A minibinder against an archaeal asparaginase domain

The surface covered by this binder centres on a target helix that presents valines, a methionine and aromatic side chains, with a glutamate near one end and loops on either side. It belongs to an asparaginase/glutaminase C-terminal domain-containing protein from a Thermoplasmatales archaeon.

Target sequence: MCEDVALVYFYPGMRADDIPEKKGIVIMGTGLGHVSKNLLSRLKELIENGSTVVMTSQCLYGRVNLNVYSTGRELLKIGVIPAEDMLPEVAYVKLMWVLAHAKDREEIKKLMLTNIAGEIGDRTLY

Starting minibinder, 86 residues: QNSKVERAFRRMRRLKRRFAIGHSPRATRVFDILERFAEAIIEIFAGDDEDDEEEVAEFFSKFLRPMVRVLRRRRRFRRRRRRRRQ

The binder meets the target with its second and third helices. Along the second, Arg26 pairs with target Glu89, Ile33 and Leu34 cover target Val90, and Phe37, Ile41 and Phe45 gather around target Trp97. From the third, Phe59, Phe60 and Phe63 converge on target Val93.

Each variant makes one change to the working design, the best so far, and is judged against it. All structures and effects come from computational prediction, and none has been confirmed by experiment.

Changing valine 70 to leucine, in the binder's third helix, is predicted to be tolerated, with no clear gain. The valine has no consistent partner, while the longer leucine reaches target Tyr92, and binder Leu71 and Arg74 pick up target Glu89 and Met28, respectively. The extra contacts bring no evident benefit, and valine stays.

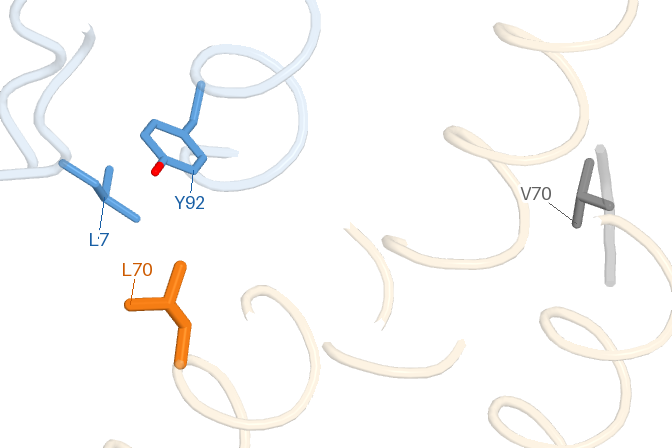
Valine 70 to leucine beside target Leu7 and Tyr92, with the earlier binder overlaid on the new pose, the old side chain gray, the new one orange and target residues blue. The close-ups each come from a single predicted structure, whose polar contacts are dashed; only those that persist from model to model count as bonds in the text.

The variant changing arginine 26 to tyrosine, in the second helix, is expected to be a stronger binder. Arginine rests on target Leu60 and forms a salt bridge with Glu89. Tyrosine lies against target Leu60, Tyr61, Leu87 and Glu89, with a hydrogen bond to Glu89 and a backbone hydrogen bond to Tyr61. Its ring probably suits this largely nonpolar patch while its hydroxyl satisfies the carboxylate. Binder Met67, Leu71 and Arg74 also gain contacts, and Tyr26 enters the working design.

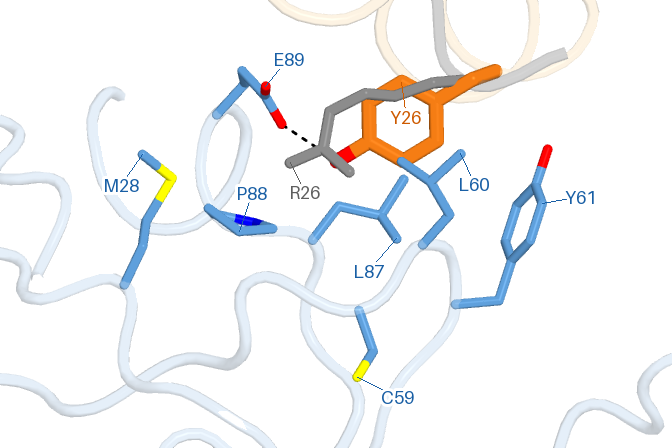
Arginine 26 to tyrosine, among target residues including Leu60, Tyr61, Leu87 and Glu89.

One turn along, valine 30 to isoleucine is predicted to be damaging. Isoleucine keeps the valine's contact with target Glu89 and adds Leu87, but binder Tyr26 no longer rests against target Tyr61, and binder Arg74 loses its hydrogen bond to the backbone of target Gln58. The extra methyl group may crowd a neighbourhood that already fits. Valine is retained.

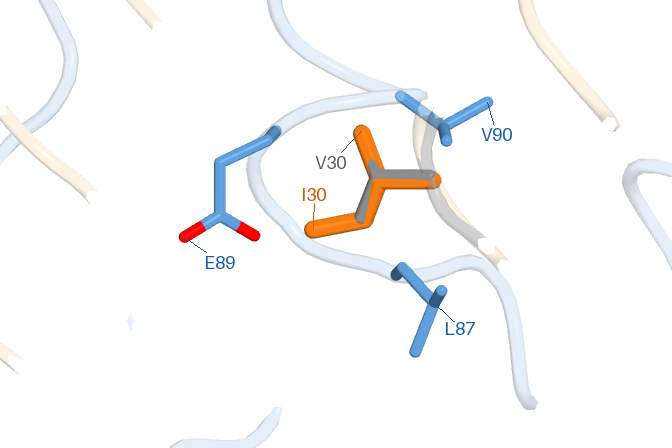
Valine 30 to isoleucine, with target Leu87, Glu89 and Val90.

A weaker binder is expected from changing leucine 71 to alanine in the third helix. Leucine leans on target Glu89, whereas alanine makes no lasting contact. Binder Met67 also parts from target Glu89 and Tyr92, and binder Phe63 from target Met96, which suggests that the leucine helps seat this stretch of helix. The change is set aside.

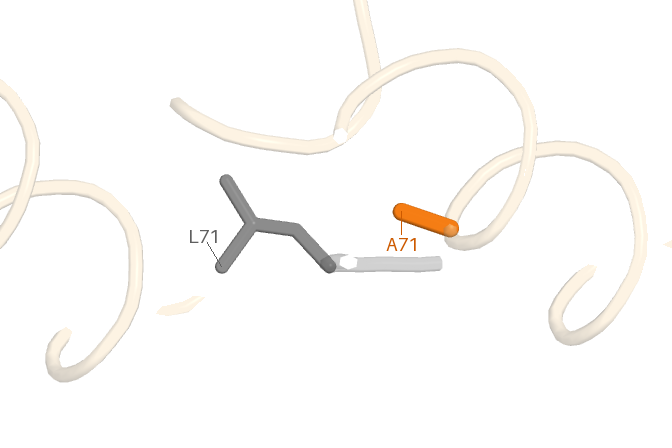
Leucine 71 to alanine, with the earlier binder overlaid on the new pose and no target residue near enough to draw.

Phenylalanine 63 to methionine, also in the third helix, is predicted to be advantageous. In the working design the ring touches target Met96, and methionine touches both Met96 and Tyr92. A flexible, unbranched side chain may follow the target helix more easily than a rigid ring. Met63 is carried forward.

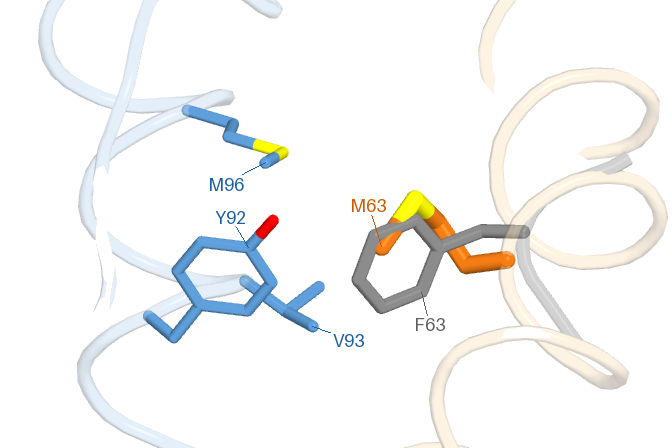
Phenylalanine 63 to methionine, facing target Tyr92, Val93 and Met96.

Valine 70 to tyrosine is predicted to be neutral. Valine only grazes target Leu7 and Glu89, while tyrosine lies against both and hydrogen bonds to the glutamate. That carboxylate already has a partner in binder Tyr26, so another may add little. The working design is unchanged.

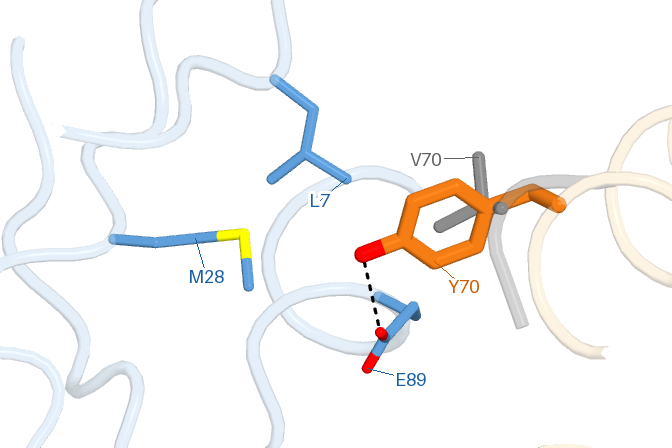
Valine 70 to tyrosine, near target Leu7, Met28 and Glu89.

Farther along the third helix, arginine 78 to serine is predicted to be tolerated. Arginine reaches target Leu60, and the short serine has no regular partner. This contact appears dispensable, but removing it gains nothing, so arginine remains.

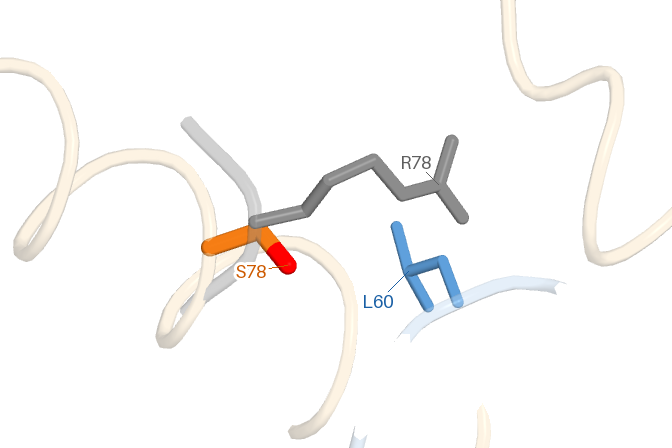
Arginine 78 to serine, with target Leu60.

The variant changing phenylalanine 60 to histidine, in the binder's third helix, is expected to be a much weaker binder. Phenylalanine sits against target Val93, a contact histidine fails to hold. Binder Phe59 also loses target Met96, and binder Glu58 comes close to the like charge of target Glu3. A smaller, polar ring probably unsettles the hydrophobic cluster here, and the variant is dropped.

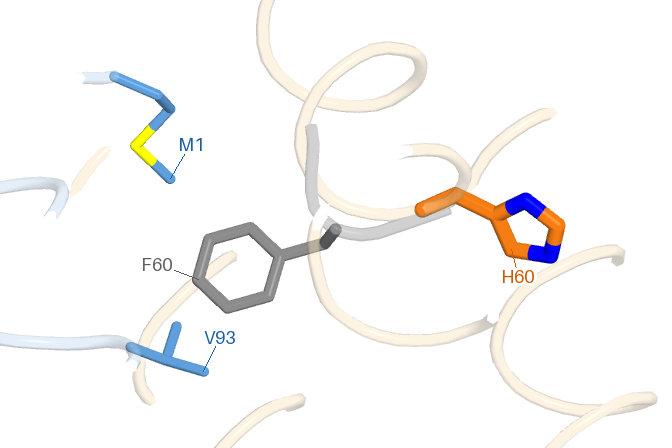
Phenylalanine 60 to histidine, with target Met1 and Val93.

In the second helix, isoleucine 44 to glutamine is predicted to be advantageous. Isoleucine has no persistent target contact and glutamine merely brushes target Ile116, so the contacts do not explain the gain. A polar side chain with good helix propensity may simply suit the rim of the interface. Gln44 joins the working design.

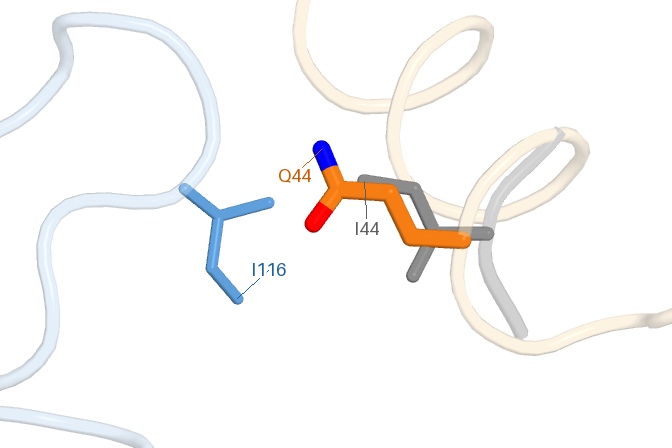
Isoleucine 44 to glutamine, beside target Ile116.

Changing tyrosine 26 to glutamate is predicted to be damaging. Of the tyrosine's target partners, Leu60, Tyr61, Leu87 and Glu89, only Leu60 remains, and binder Arg29 loses target Tyr61. Glutamate lacks both the broad ring and the hydrogen bond donor, and its charge is probably unwelcome near target Glu89. Tyrosine stays.

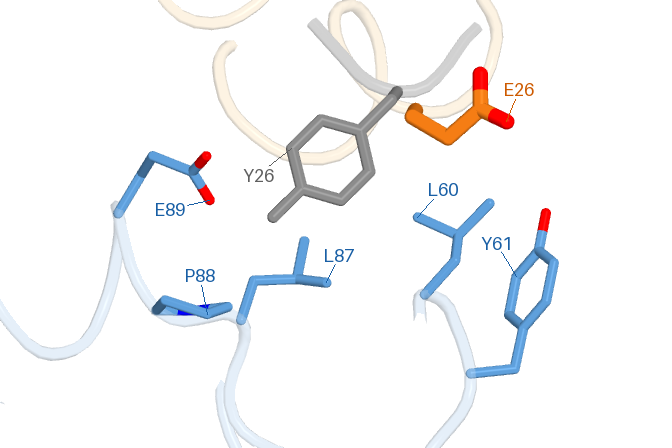
Tyrosine 26 to glutamate, with target Leu60, Tyr61, Leu87, Pro88 and Glu89.

Valine 70 to leucine, now made in the updated working design, is again predicted to be tolerated. Glancing contacts with target Leu7 and Glu89 give way to fuller ones with Leu7 and Tyr92. Added bulk here seems to be accommodated without reward, and the change is not adopted.

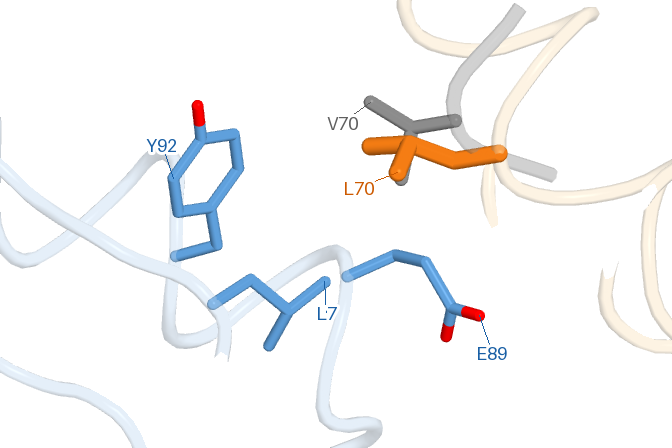
Valine 70 to leucine, with target Leu7, Glu89 and Tyr92.

With arginine 36 changed to leucine in the second helix, predicted binding is about the same. Both side chains only skim target Ala117, in a flanking loop, so the positive charge appears to matter little. The working design keeps arginine.

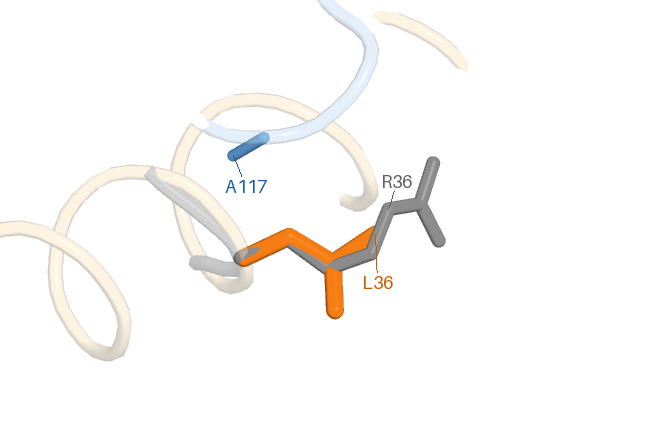
Arginine 36 to leucine, next to target Ala117.

Phenylalanine 59 to tyrosine, in the third helix, is predicted to be tolerated. Either ring covers target Met1, Glu3 and Met96, although tyrosine gives up Val93, and binder Val56 loses target Met1. The aromatic contacts that remain may be sufficient, but the hydroxyl offers no advantage and phenylalanine is kept.

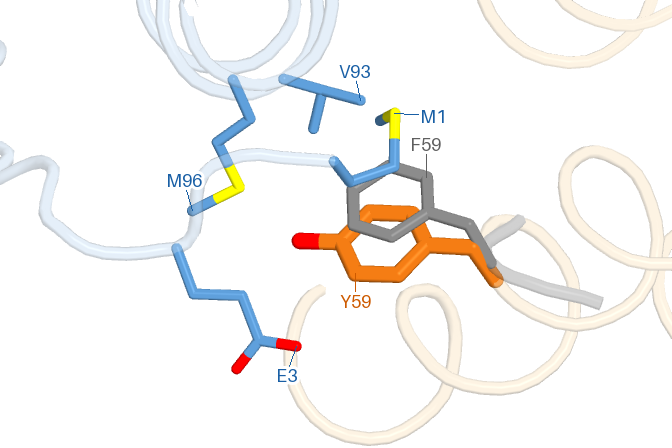
Phenylalanine 59 to tyrosine, among target Met1, Glu3, Val93 and Met96.

Changing phenylalanine 37 to lysine, in the second helix, is predicted to be severely damaging. The ring lies between Lys94 and Trp97 of the target helix and Ile116, Ala117 and Glu119 of the adjoining loop. The lysine variant cannot be placed reliably on the target, so its contacts are unknown. Burying a positive charge beside target Lys94 is a plausible cause, and the variant is discarded.

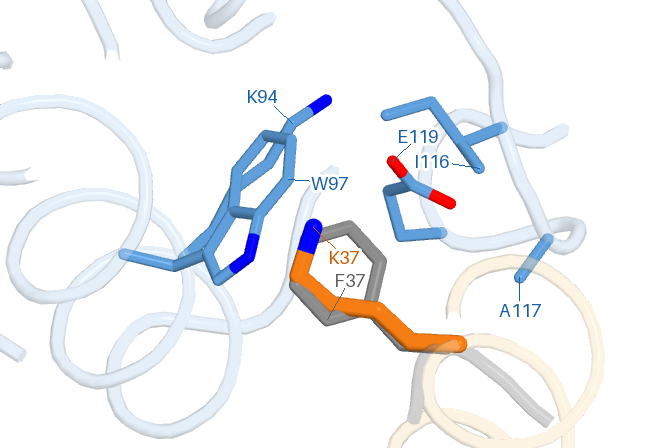
Phenylalanine 37 to lysine, with target Lys94, Trp97, Ile116, Ala117 and Glu119.

Changing methionine 63 to phenylalanine restores the starting residue and is expected to give a weaker binder. Here methionine contacts only target Met96, while the ring contacts Tyr92, Val93 and Met96, and binder Val56 loses target Met1. Methionine is favored in both directions of the exchange, which points to ease of fit more than breadth of contact. It stays.

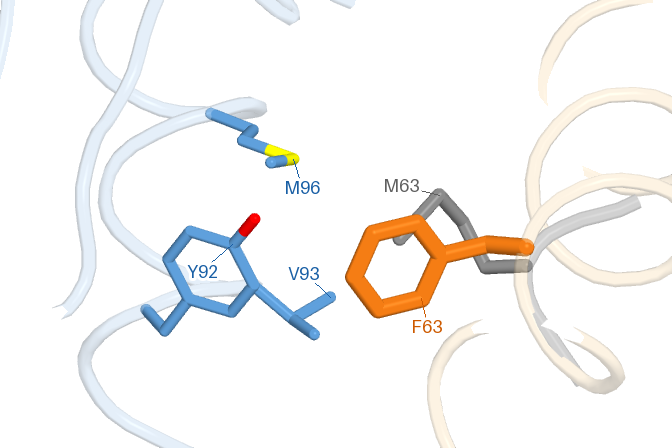
Methionine 63 to phenylalanine, facing target Tyr92, Val93 and Met96.

Phenylalanine 45 to tyrosine, late in the second helix, is predicted to be neutral. Both rings lie against target Trp97 and His101, and only phenylalanine also meets Ile116. The shared contacts seem to be enough, and the working design stands.

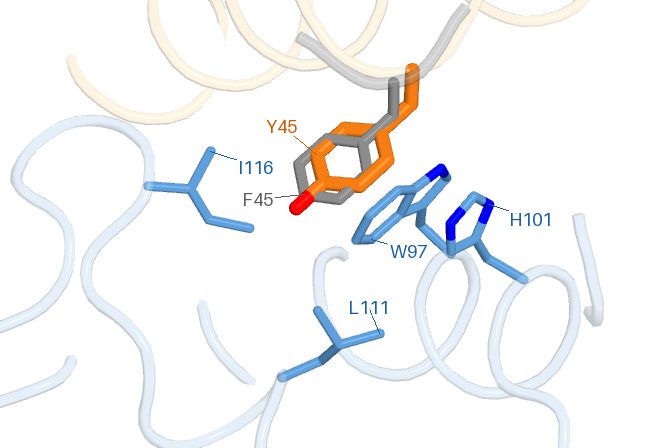
Phenylalanine 45 to tyrosine, with target Trp97, His101, Leu111 and Ile116.

A far weaker binder is expected from changing phenylalanine 60 to glutamine. This position again loses target Val93. Although binder Met63 picks up that valine, binder Tyr26 and Arg29 lose target Tyr61, and binder Phe45 loses target Trp97. Both polar replacements fare badly, suggesting that the phenylalanine helps position the two binder helices. It is retained.

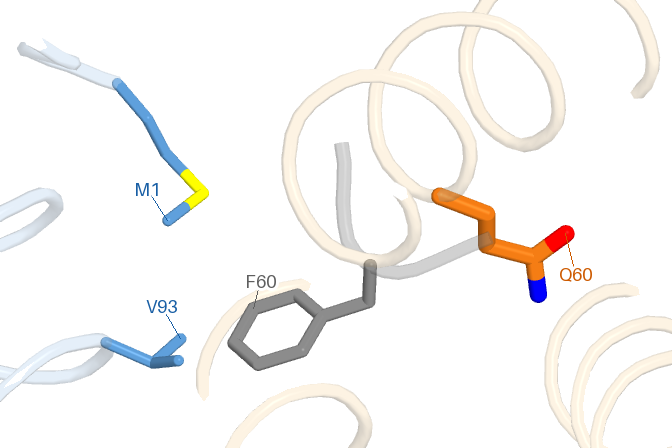
Phenylalanine 60 to glutamine, with target Met1 and Val93.

Arginine 78 to glutamate is predicted to be tolerated. The arginine has no stable target contact in this working design, and glutamate only just reaches target Tyr9 and Gln58. Indifference to both shortening and charge reversal suggests a peripheral position. The change is not taken up.

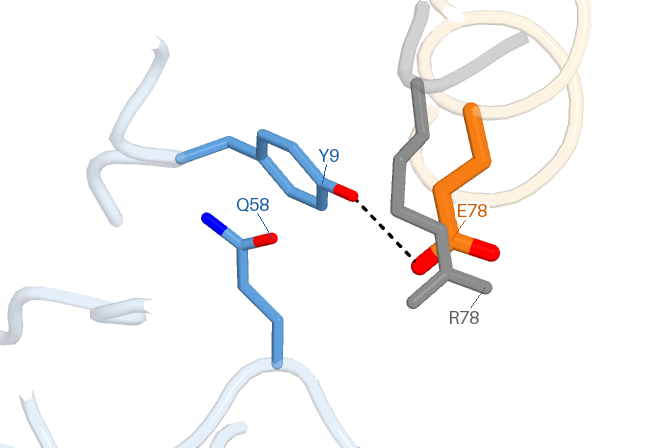
Arginine 78 to glutamate, near target Tyr9 and Gln58.

The variant changing phenylalanine 37 to leucine is expected to be a stronger binder. Leucine keeps target Lys94, Ile116 and Ala117 and gives up Trp97 and Glu119, while binder Met63 gains target Val93. Unlike lysine, it preserves the nonpolar character of the position, and its smaller size may let the helices settle more comfortably. Leu37 is adopted.

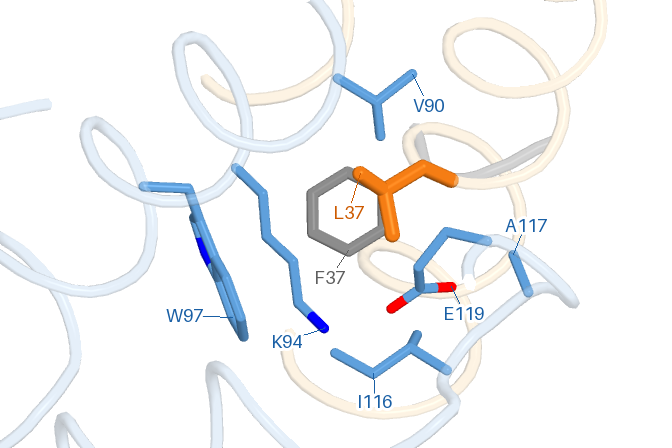
Phenylalanine 37 to leucine, among target Val90, Lys94, Trp97, Ile116, Ala117 and Glu119.

The best design overall combines arginine 26 to tyrosine, phenylalanine 37 to leucine, isoleucine 44 to glutamine and phenylalanine 63 to methionine. Its interface is modelled with confidence, and it is expected to be a much stronger binder than the starting design.

Final sequence: QNSKVERAFRRMRRLKRRFAIGHSPYATRVFDILERLAEAIIEQFAGDDEDDEEEVAEFFSKMLRPMVRVLRRRRRFRRRRRRRRQ

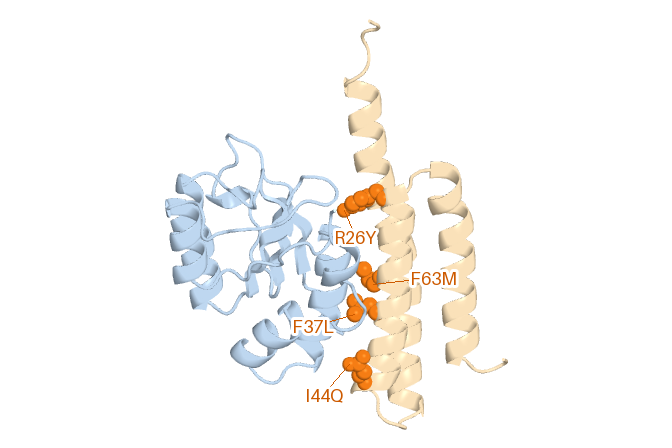
The whole final complex, with the target pale blue, the binder pale orange and the side chains that differ from the start as orange spheres.

The predictions favor a largely nonpolar face laid along the target helix, with polar partners for target Glu89. At binder position 26 they favor tyrosine, which covers target Leu60, Tyr61 and Leu87 while hydrogen bonding to that glutamate. They prefer leucine at 37, between the target's helix and loop, phenylalanine at 60 against target Val93, flexible methionine at 63 against target Met96, and the reach of leucine at 71. Binder positions 45 and 59 accept either phenylalanine or tyrosine, and glutamine is preferred to isoleucine at 44. In the final model, binder Ile33, Leu34, Ile41 and Met67 extend the nonpolar face, and binder Lys62 and Arg74 form salt bridges with target Glu3 and Glu89, respectively, though no variant tests these positions.

The predictions most strongly disfavor polar replacements at binder position 60 and lysine at 37, and also count against glutamate at 26, isoleucine in place of valine at 30, and alanine at 71. The changes tried at 36, 70 and 78 make little difference. On this surface, a side chain of suitable size and polarity appears to count for more than one that simply touches more of the target.